Interviewer: What is the target?

Designer: It is a pirin N-terminal domain-containing protein from Chitinophagaceae, possibly just one domain of the full protein. The site combines strands and loops bearing aromatic, charged and polar side chains. All structures and binding effects here come from computational prediction and are not experimental results.

Interviewer: The target sequence is: MSKYILHKEDSRHHEYNDWLESKKTFSFADYYNPKRIHFGALRVFNDDIVKATKGFGKHPHDNMEIISIPLQGSLIHKDNLGNEEVIRAGEIQVMSTGSGVFHSEYNHETEQSTRFLQIWIYPSALNVTPHYGRLTLQNAWFDNQFSTFVAPVASEKAAMIHQDAYLSMGKFSGDKEFSYTIQQNGNGAYLYVIDGSIDIDGHVLSTGDALGISDTAAFNGQVKSNSATILVIDVPMNIQL

The starting design, a 74-residue minibinder, is: MLKMSLREIAEKLIKEMKKKYGEFDSEKYLEKIKNMNDEEFLKLLREFSRNFSLIDSYRKVFGEDAEEFMKFLQ

Predicted structure:
Amino acid sequence: MSKYILHKEDSRHHEYNDWLESKKTFSFADYYNPKRIHFGALRVFNDDIVKATKGFGKHPHDNMEIISIPLQGSLIHKDNLGNEEVIRAGEIQVMSTGSGVFHSEYNHETEQSTRFLQIWIYPSALNVTPHYGRLTLQNAWFDNQFSTFVAPVASEKAAMIHQDAYLSMGKFSGDKEFSYTIQQNGNGAYLYVIDGSIDIDGHVLSTGDALGISDTAAFNGQVKSNSATILVIDVPMNIQL
Amino acid sequence: MLKMSLREIAEKLIKEMKKKYGEFDSEKYLEKIKNMNDEEFLKLLREFSRNFSLIDSYRKVFGEDAEEFMKFLQ
Repeated sequence: MSKYILHKEDSRHHEYNDWLESKKTFSFADYYNPKRIHFGALRVFNDDIVKATKGFGKHPHDNMEIISIPLQGSLIHKDNLGNEEVIRAGEIQVMSTGSGVFHSEYNHETEQSTRFLQIWIYPSALNVTPHYGRLTLQNAWFDNQFSTFVAPVASEKAAMIHQDAYLSMGKFSGDKEFSYTIQQNGNGAYLYVIDGSIDIDGHVLSTGDALGISDTAAFNGQVKSNSATILVIDVPMNIQL
Repeated sequence: MLKMSLREIAEKLIKEMKKKYGEFDSEKYLEKIKNMNDEEFLKLLREFSRNFSLIDSYRKVFGEDAEEFMKFLQ
């Protein structure tokens, strides 16, 4: 008795200006849709393209787990705690903002755009000490299987997050079926197709489409293209602020 | 409901953020709100809450009432 919430690529809010193209999934900045506030603990899922040297000037966050996943190019983070960090495509960053961070985030490339996913997840505890985790992803981890790279407990293959949340990725060839087991009771999965086409229980999803899946312990799917790259964001469906 | 005007709320939040984050440009935001009416204040507060995660700042301004206030801004 799975519950499905379909978010087609063209249902996202597109914002474009002279340096930013942003595809916003949930209400963010001047975009408001009361039916698009969050999916469980997942508060923000933006797919952004930032022109060379441009970015987001210093601004504050507290009590949010912020994951940045560059898909092309690189990002540089600077903050009021003395951190200066660059992450490139093939790496990820988890910023546990905790008691508070005042930071900037710019495209570190001098001559090309950076494309990245920005993901906000509500934390399980307030006012933790601010922390940055980063991880270099290995392609072999994702070869025809889901592998978790963000989890509540850090490991050689996963960066730590202050929530009962799990980010997993898989790259599947066209002859594969795939399955995913929800990693904690009461969690749901927000599945995003980075590239390719898949079918889950009759829902055909292509690049940029997402499916929110809840009220189930697991789900299965079929690749419908030559290959598919899939991100799964596994989060508590009930949150307390 | 709210016991302070929206202007008073915005001013308290701006001051708290300057106190917490010394590099925060409070003068910029105080100048920005100088001539705003209540509808403009509410819109600004909602956009601000959507741009930034400010749970701790709201708790410091509103104490026990912070959760209710954050729901009001949604």

Each variant is compared with the reference, the best design so far. What does Phe62Leu do?

Designer: The binder's Phe62, in helix 4, has no steady target contact. The mutation is predicted to boost binding and joins the reference. Leucine makes no steady contact either, while binder Met17 and Glu47 lose their packing against the target. The contacts don't explain the gain.

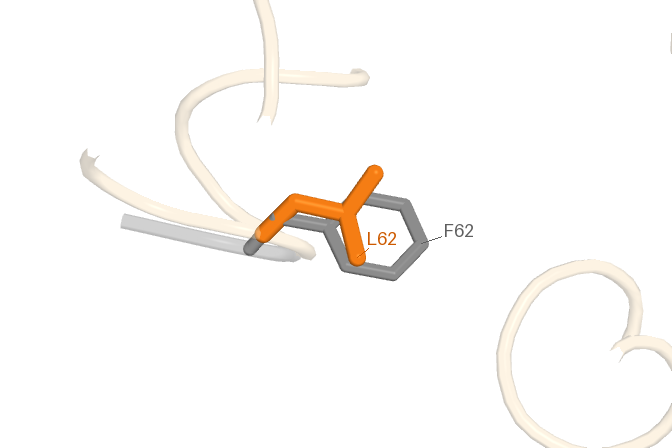
Phe62Leu, with no target residue near enough to draw; close-ups show the old side chain in gray, the new in orange and target residues in blue. Throughout, dashed lines are the polar contacts of just the one model drawn; the discussion ignores those that don't recur across predictions.

Interviewer: What about Lys20Gly, in helix 1?

Designer: Lys20 forms a salt bridge with target Asp62 and a hydrogen bond to the target's Ser99 backbone. The variant is predicted to bind far worse, with no reliable placement on the target. Glycine can make neither side-chain interaction and may also loosen the helix.

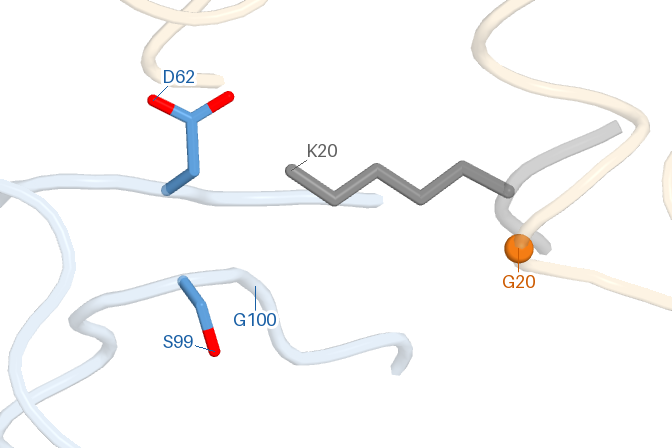
Lys20Gly overlaid on the reference pose, with target Asp62, Ser99 and Gly100.

Interviewer: And Lys20Asp?

Designer: This puts an acid in place of the lysine that reaches Asp62 and Ser99. Predicted binding is greatly reduced, and no dependable pose emerges. Aspartate is short, cannot donate the hydrogen bond and probably repels the target's Asp62.

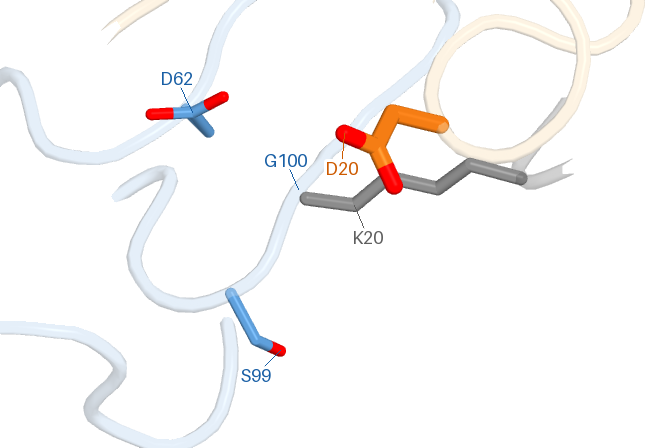
Lys20Asp overlaid on the reference pose, with target Asp62, Ser99 and Gly100.

Interviewer: How does Lys20Glu compare?

Designer: A longer acid now stands in for those same lysine contacts. It is expected to be a much weaker binder, again without a trustworthy pose. All three replacements lack a positive hydrogen-bond donor, which suggests that length alone is insufficient. Lys20 stays.

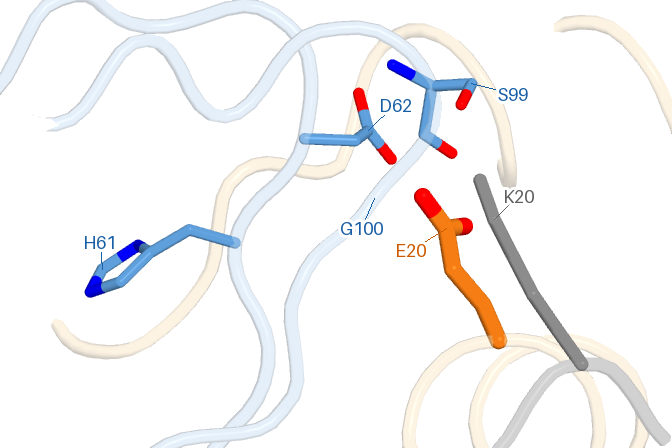
Lys20Glu overlaid on the reference pose, with target His61, Asp62, Ser99 and Gly100.

Interviewer: What happens with Gln74Tyr?

Designer: Gln74, at the binder's C-terminus, rests against target Ile37. Predicted binding is essentially unchanged, so the reference keeps glutamine. Tyrosine touches the target's Ile37 and Arg43, hydrogen-bonds to Arg43 and bonds through its backbone to Tyr32. Extra contacts on a mobile chain end may be worth little.

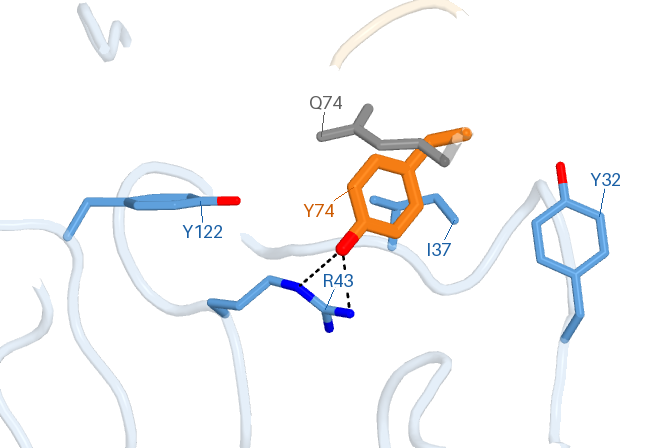
Gln74Tyr with target Tyr32, Ile37, Arg43 and Tyr122.

Interviewer: And Phe52Pro?

Designer: Phe52, in the loop between helices 3 and 4, lies against target His59 and Pro60. The mutation is predicted to diminish binding sharply, leaving the complex without a credible arrangement. Proline removes the aromatic ring and restricts the backbone, which could distort the loop.

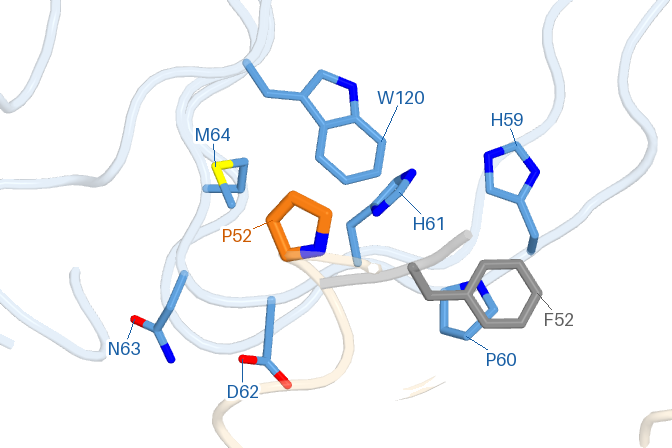
Phe52Pro overlaid on the reference pose, with target His59 through Met64 and Trp120.

Interviewer: What does Asp56Gly do?

Designer: Asp56, in helix 4, hydrogen-bonds to target Asn127. Its backbone bonds to target Asp62, and its side chain sits against that like-charged residue. The variant is predicted to bind better and becomes the reference. Glycine keeps the backbone bond, and relief of repulsion plausibly outweighs losing Asn127.

Neighboring contacts shift too. Binder Asn51 gains a hydrogen bond to the target's Ala29 backbone, and Phe52 takes over from Ser53 in bonding to target His61. Lys20 loses its salt bridge, so that pairing appears dispensable here.

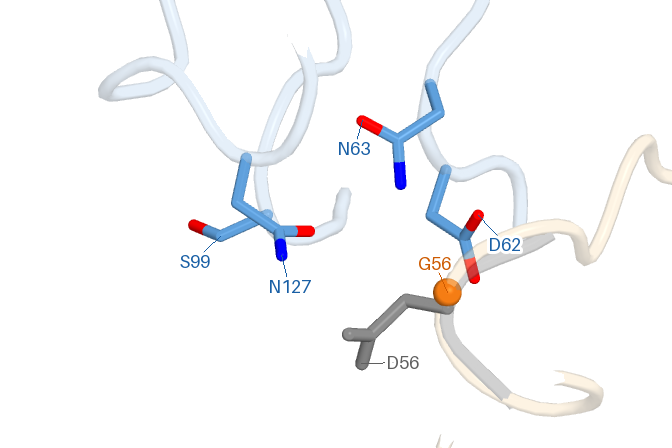
Asp56Gly with target Asp62, Asn63, Ser99 and Asn127.

Interviewer: What about Asn51Gly?

Designer: Asn51, in helix 3, touches target Ala29 and makes that new hydrogen bond. Predicted binding falls steeply, and the binder's position becomes uncertain. Glycine probably sacrifices both the local fit and some helix stability.

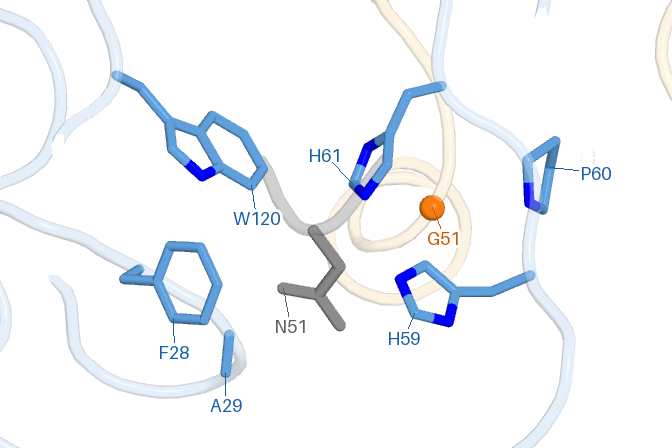
Asn51Gly overlaid on the reference pose, with target Phe28, Ala29, His59, Pro60, His61 and Trp120.

Interviewer: And Phe52Tyr?

Designer: Phe52 now contacts target His59 and Pro60, with a backbone bond to His61. This variant is expected to be a stronger binder and is carried forward. Tyrosine lies against all three residues, though the backbone bond goes, as does Asn51's hydrogen bond. Binder Glu47 regains target Ala29 and Asp30, and Arg50 picks up target Ser27. Given the proline result, an aromatic ring seems to suit this patch, with tyrosine perhaps covering it more fully.

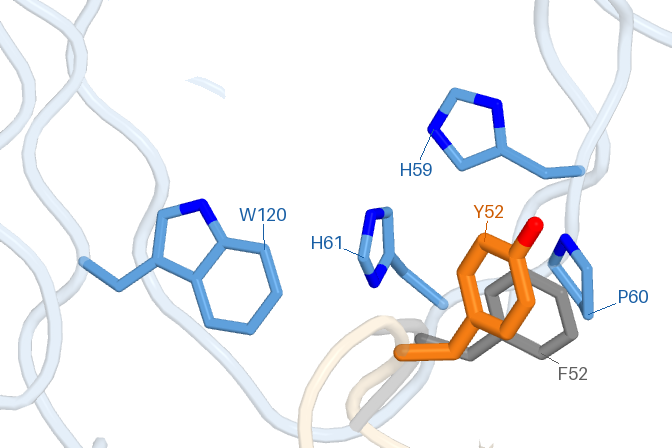
Phe52Tyr with target His59, Pro60, His61 and Trp120.

Interviewer: How does Arg59Leu fare?

Designer: Arg59, in helix 4, leans on target Leu126. Predicted binding is reduced. Leucine only grazes Leu126, so although it matches that residue's hydrophobic character, it may lack the reach.

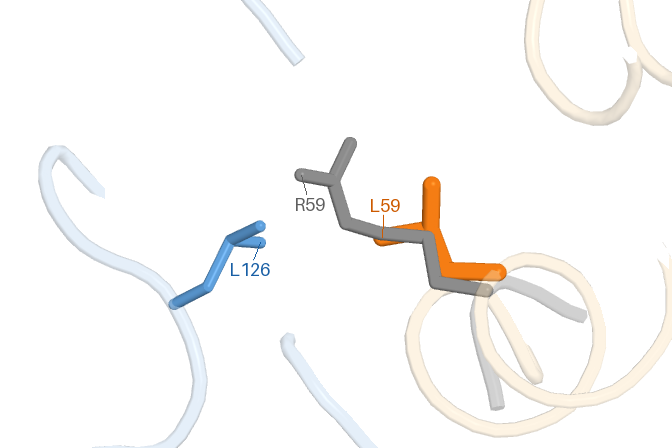
Arg59Leu with target Leu126.

Interviewer: And Arg59Lys?

Designer: This replaces the arginine against Leu126 while retaining the charge. It is predicted to bind worse. Lysine keeps the contact, but binder Glu47 leaves target Ala29 and Asp30, and Arg50 comes near the like-charged target Arg43. Both replacements lack arginine's full length and flat guanidinium group, which may be what matters. Arg59 remains.

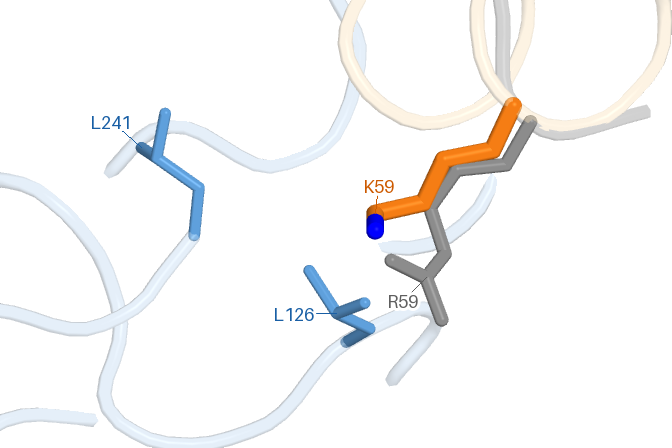
Arg59Lys with target Leu126 and Leu241.

Interviewer: What does Glu23Gln do?

Designer: Glu23, in the loop after helix 1, forms a salt bridge with target Lys58 and touches target Phe102. The mutation is predicted to diminish binding greatly. Glutamine still touches Phe102 and hydrogen-bonds to Lys58, while binder Met17 and Glu47 lose their contacts. Since the two side chains have nearly the same shape, the missing charge is the likely cause.

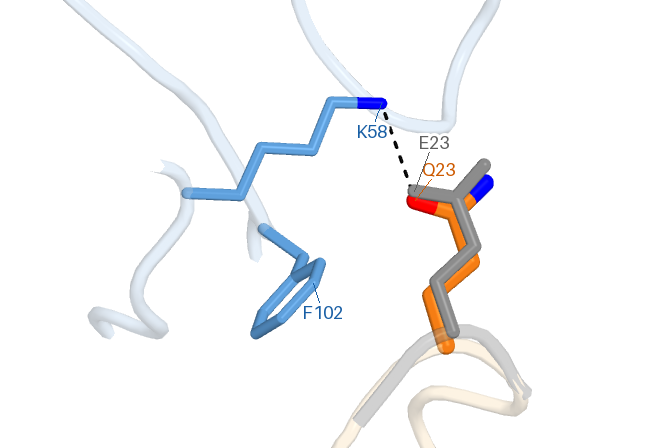
Glu23Gln with target Lys58 and Phe102.

Interviewer: What about Ser49Phe?

Designer: Ser49, in helix 3, makes no lasting contact with the target. The variant is expected to be a weaker binder. Phenylalanine finds no steady partner either. Binder Glu47 ends up near the like-charged target Asp30, and Ser53 gains a bond to the target's Asn63 backbone, but these shifts offer no clear explanation.

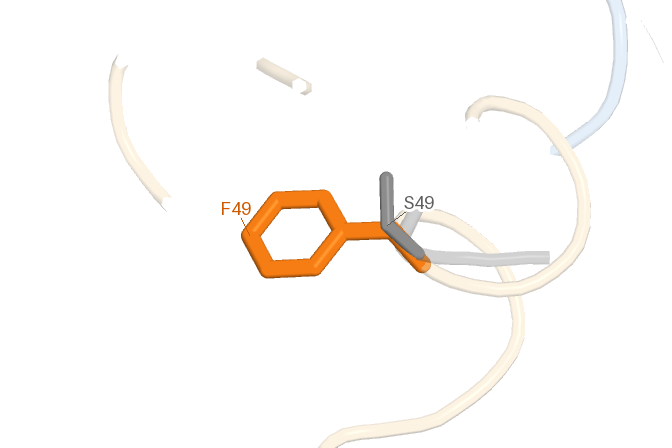
Ser49Phe, with no target residue near enough to draw.

Interviewer: And Glu47Arg?

Designer: Glu47, also in helix 3, sits against target Ala29 and Asp30. Predicted binding stays about level, and the reference keeps glutamate. Arginine retains both contacts and adds a salt bridge to Asp30, while Asn51 recovers its hydrogen bond. Water may compete with the new charge pair, limiting its value.

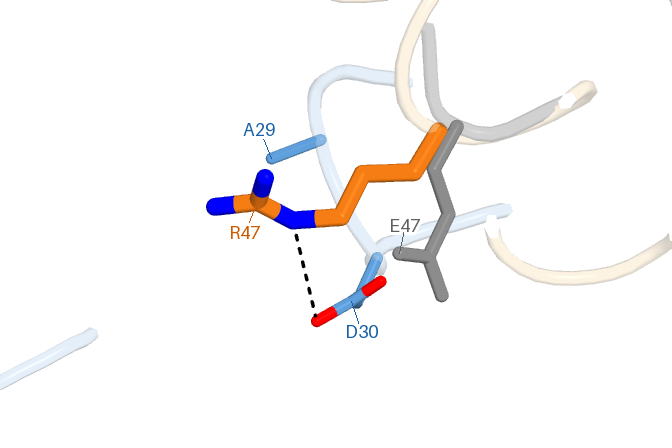
Glu47Arg with target Ala29 and Asp30.

Interviewer: What happens with Met17Tyr?

Designer: Met17, in helix 1, touches target Pro60. The variant is predicted to bind much worse. Tyrosine also reaches Pro60, but binder Tyr21, Tyr52 and Leu54 all lose contact with it. The rigid ring seems to crowd out neighbors that flexible methionine accommodates.

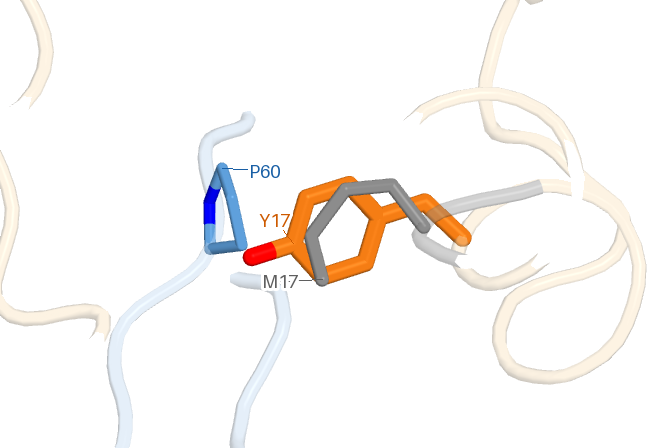
Met17Tyr with target Pro60.

Interviewer: And Arg50Met?

Designer: Arg50, in helix 3, lies along target Ser27, Phe28 and Tyr32 and hydrogen-bonds to the Ala29 backbone. Predicted binding is reduced. Methionine instead meets target Ile37 and Arg43, bonding to the latter through its backbone, while binder Glu47 loses its contacts and Asn51 leaves target Phe28. Arginine probably fits better because it can both lie against aromatic rings and donate hydrogen bonds.

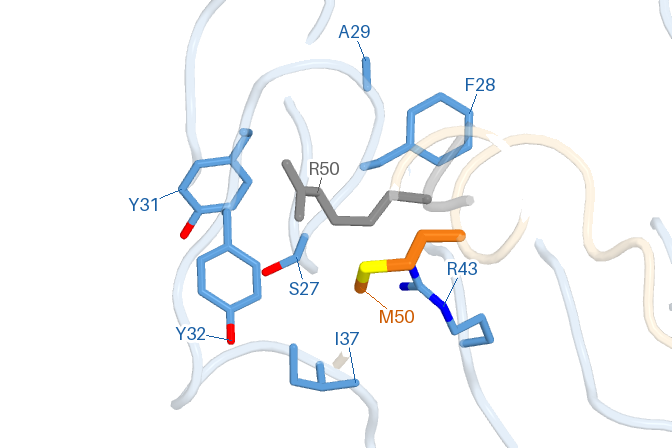
Arg50Met with target Ser27, Phe28, Ala29, Tyr31, Tyr32, Ile37 and Arg43.

Interviewer: Which design comes out best overall?

Designer: The one carrying Phe62Leu, Asp56Gly and Phe52Tyr. It is predicted to bind far better than the starting design, with a confidently modelled interface.

Its sequence is: MLKMSLREIAEKLIKEMKKKYGEFDSEKYLEKIKNMNDEEFLKLLREFSRNYSLIGSYRKVLGEDAEEFMKFLQ

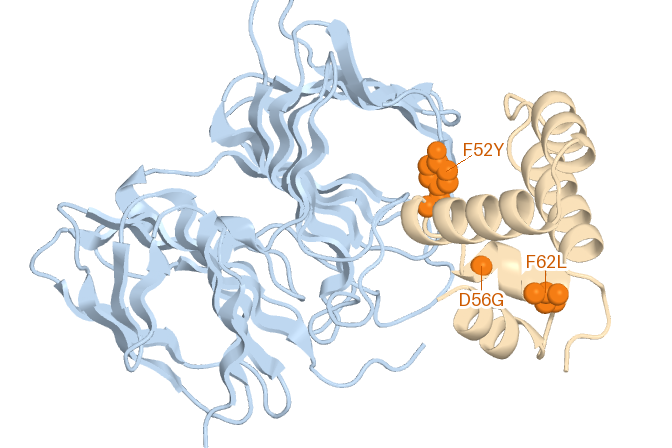
The final complex, with the target in pale blue, the binder in pale orange and the side chains that differ from the start as orange spheres.

Interviewer: So what does this target want from a binder?

Designer: The predictions favor a close fit around target Pro60, shared by binder Met17, Tyr21, Tyr52 and Leu54, with a flexible side chain at 17 and an aromatic one at 52. Binder Tyr21, Glu23 and Phe24 cover target Phe102. Target Asp62 takes backbone hydrogen bonds from binder Ser53 and Ile55 through Ser57, with glycine preferred to aspartate at 56.

Around that core, they favor binder Lys20 as a donor to the target's Ser99 backbone, Glu23 as a negative partner for target Lys58, Arg50 and Asn51 against target Phe28 and Ala29, and Arg59 reaching target Leu126.

They disfavor acidic side chains near target Asp62, glycine at binder positions 20 and 51, proline at 52, and the bulky rings tried at 17 and 49. Extra contacts at 47 and 74 bring no predicted gain, so preserving the core fit appears to matter more than adding interactions.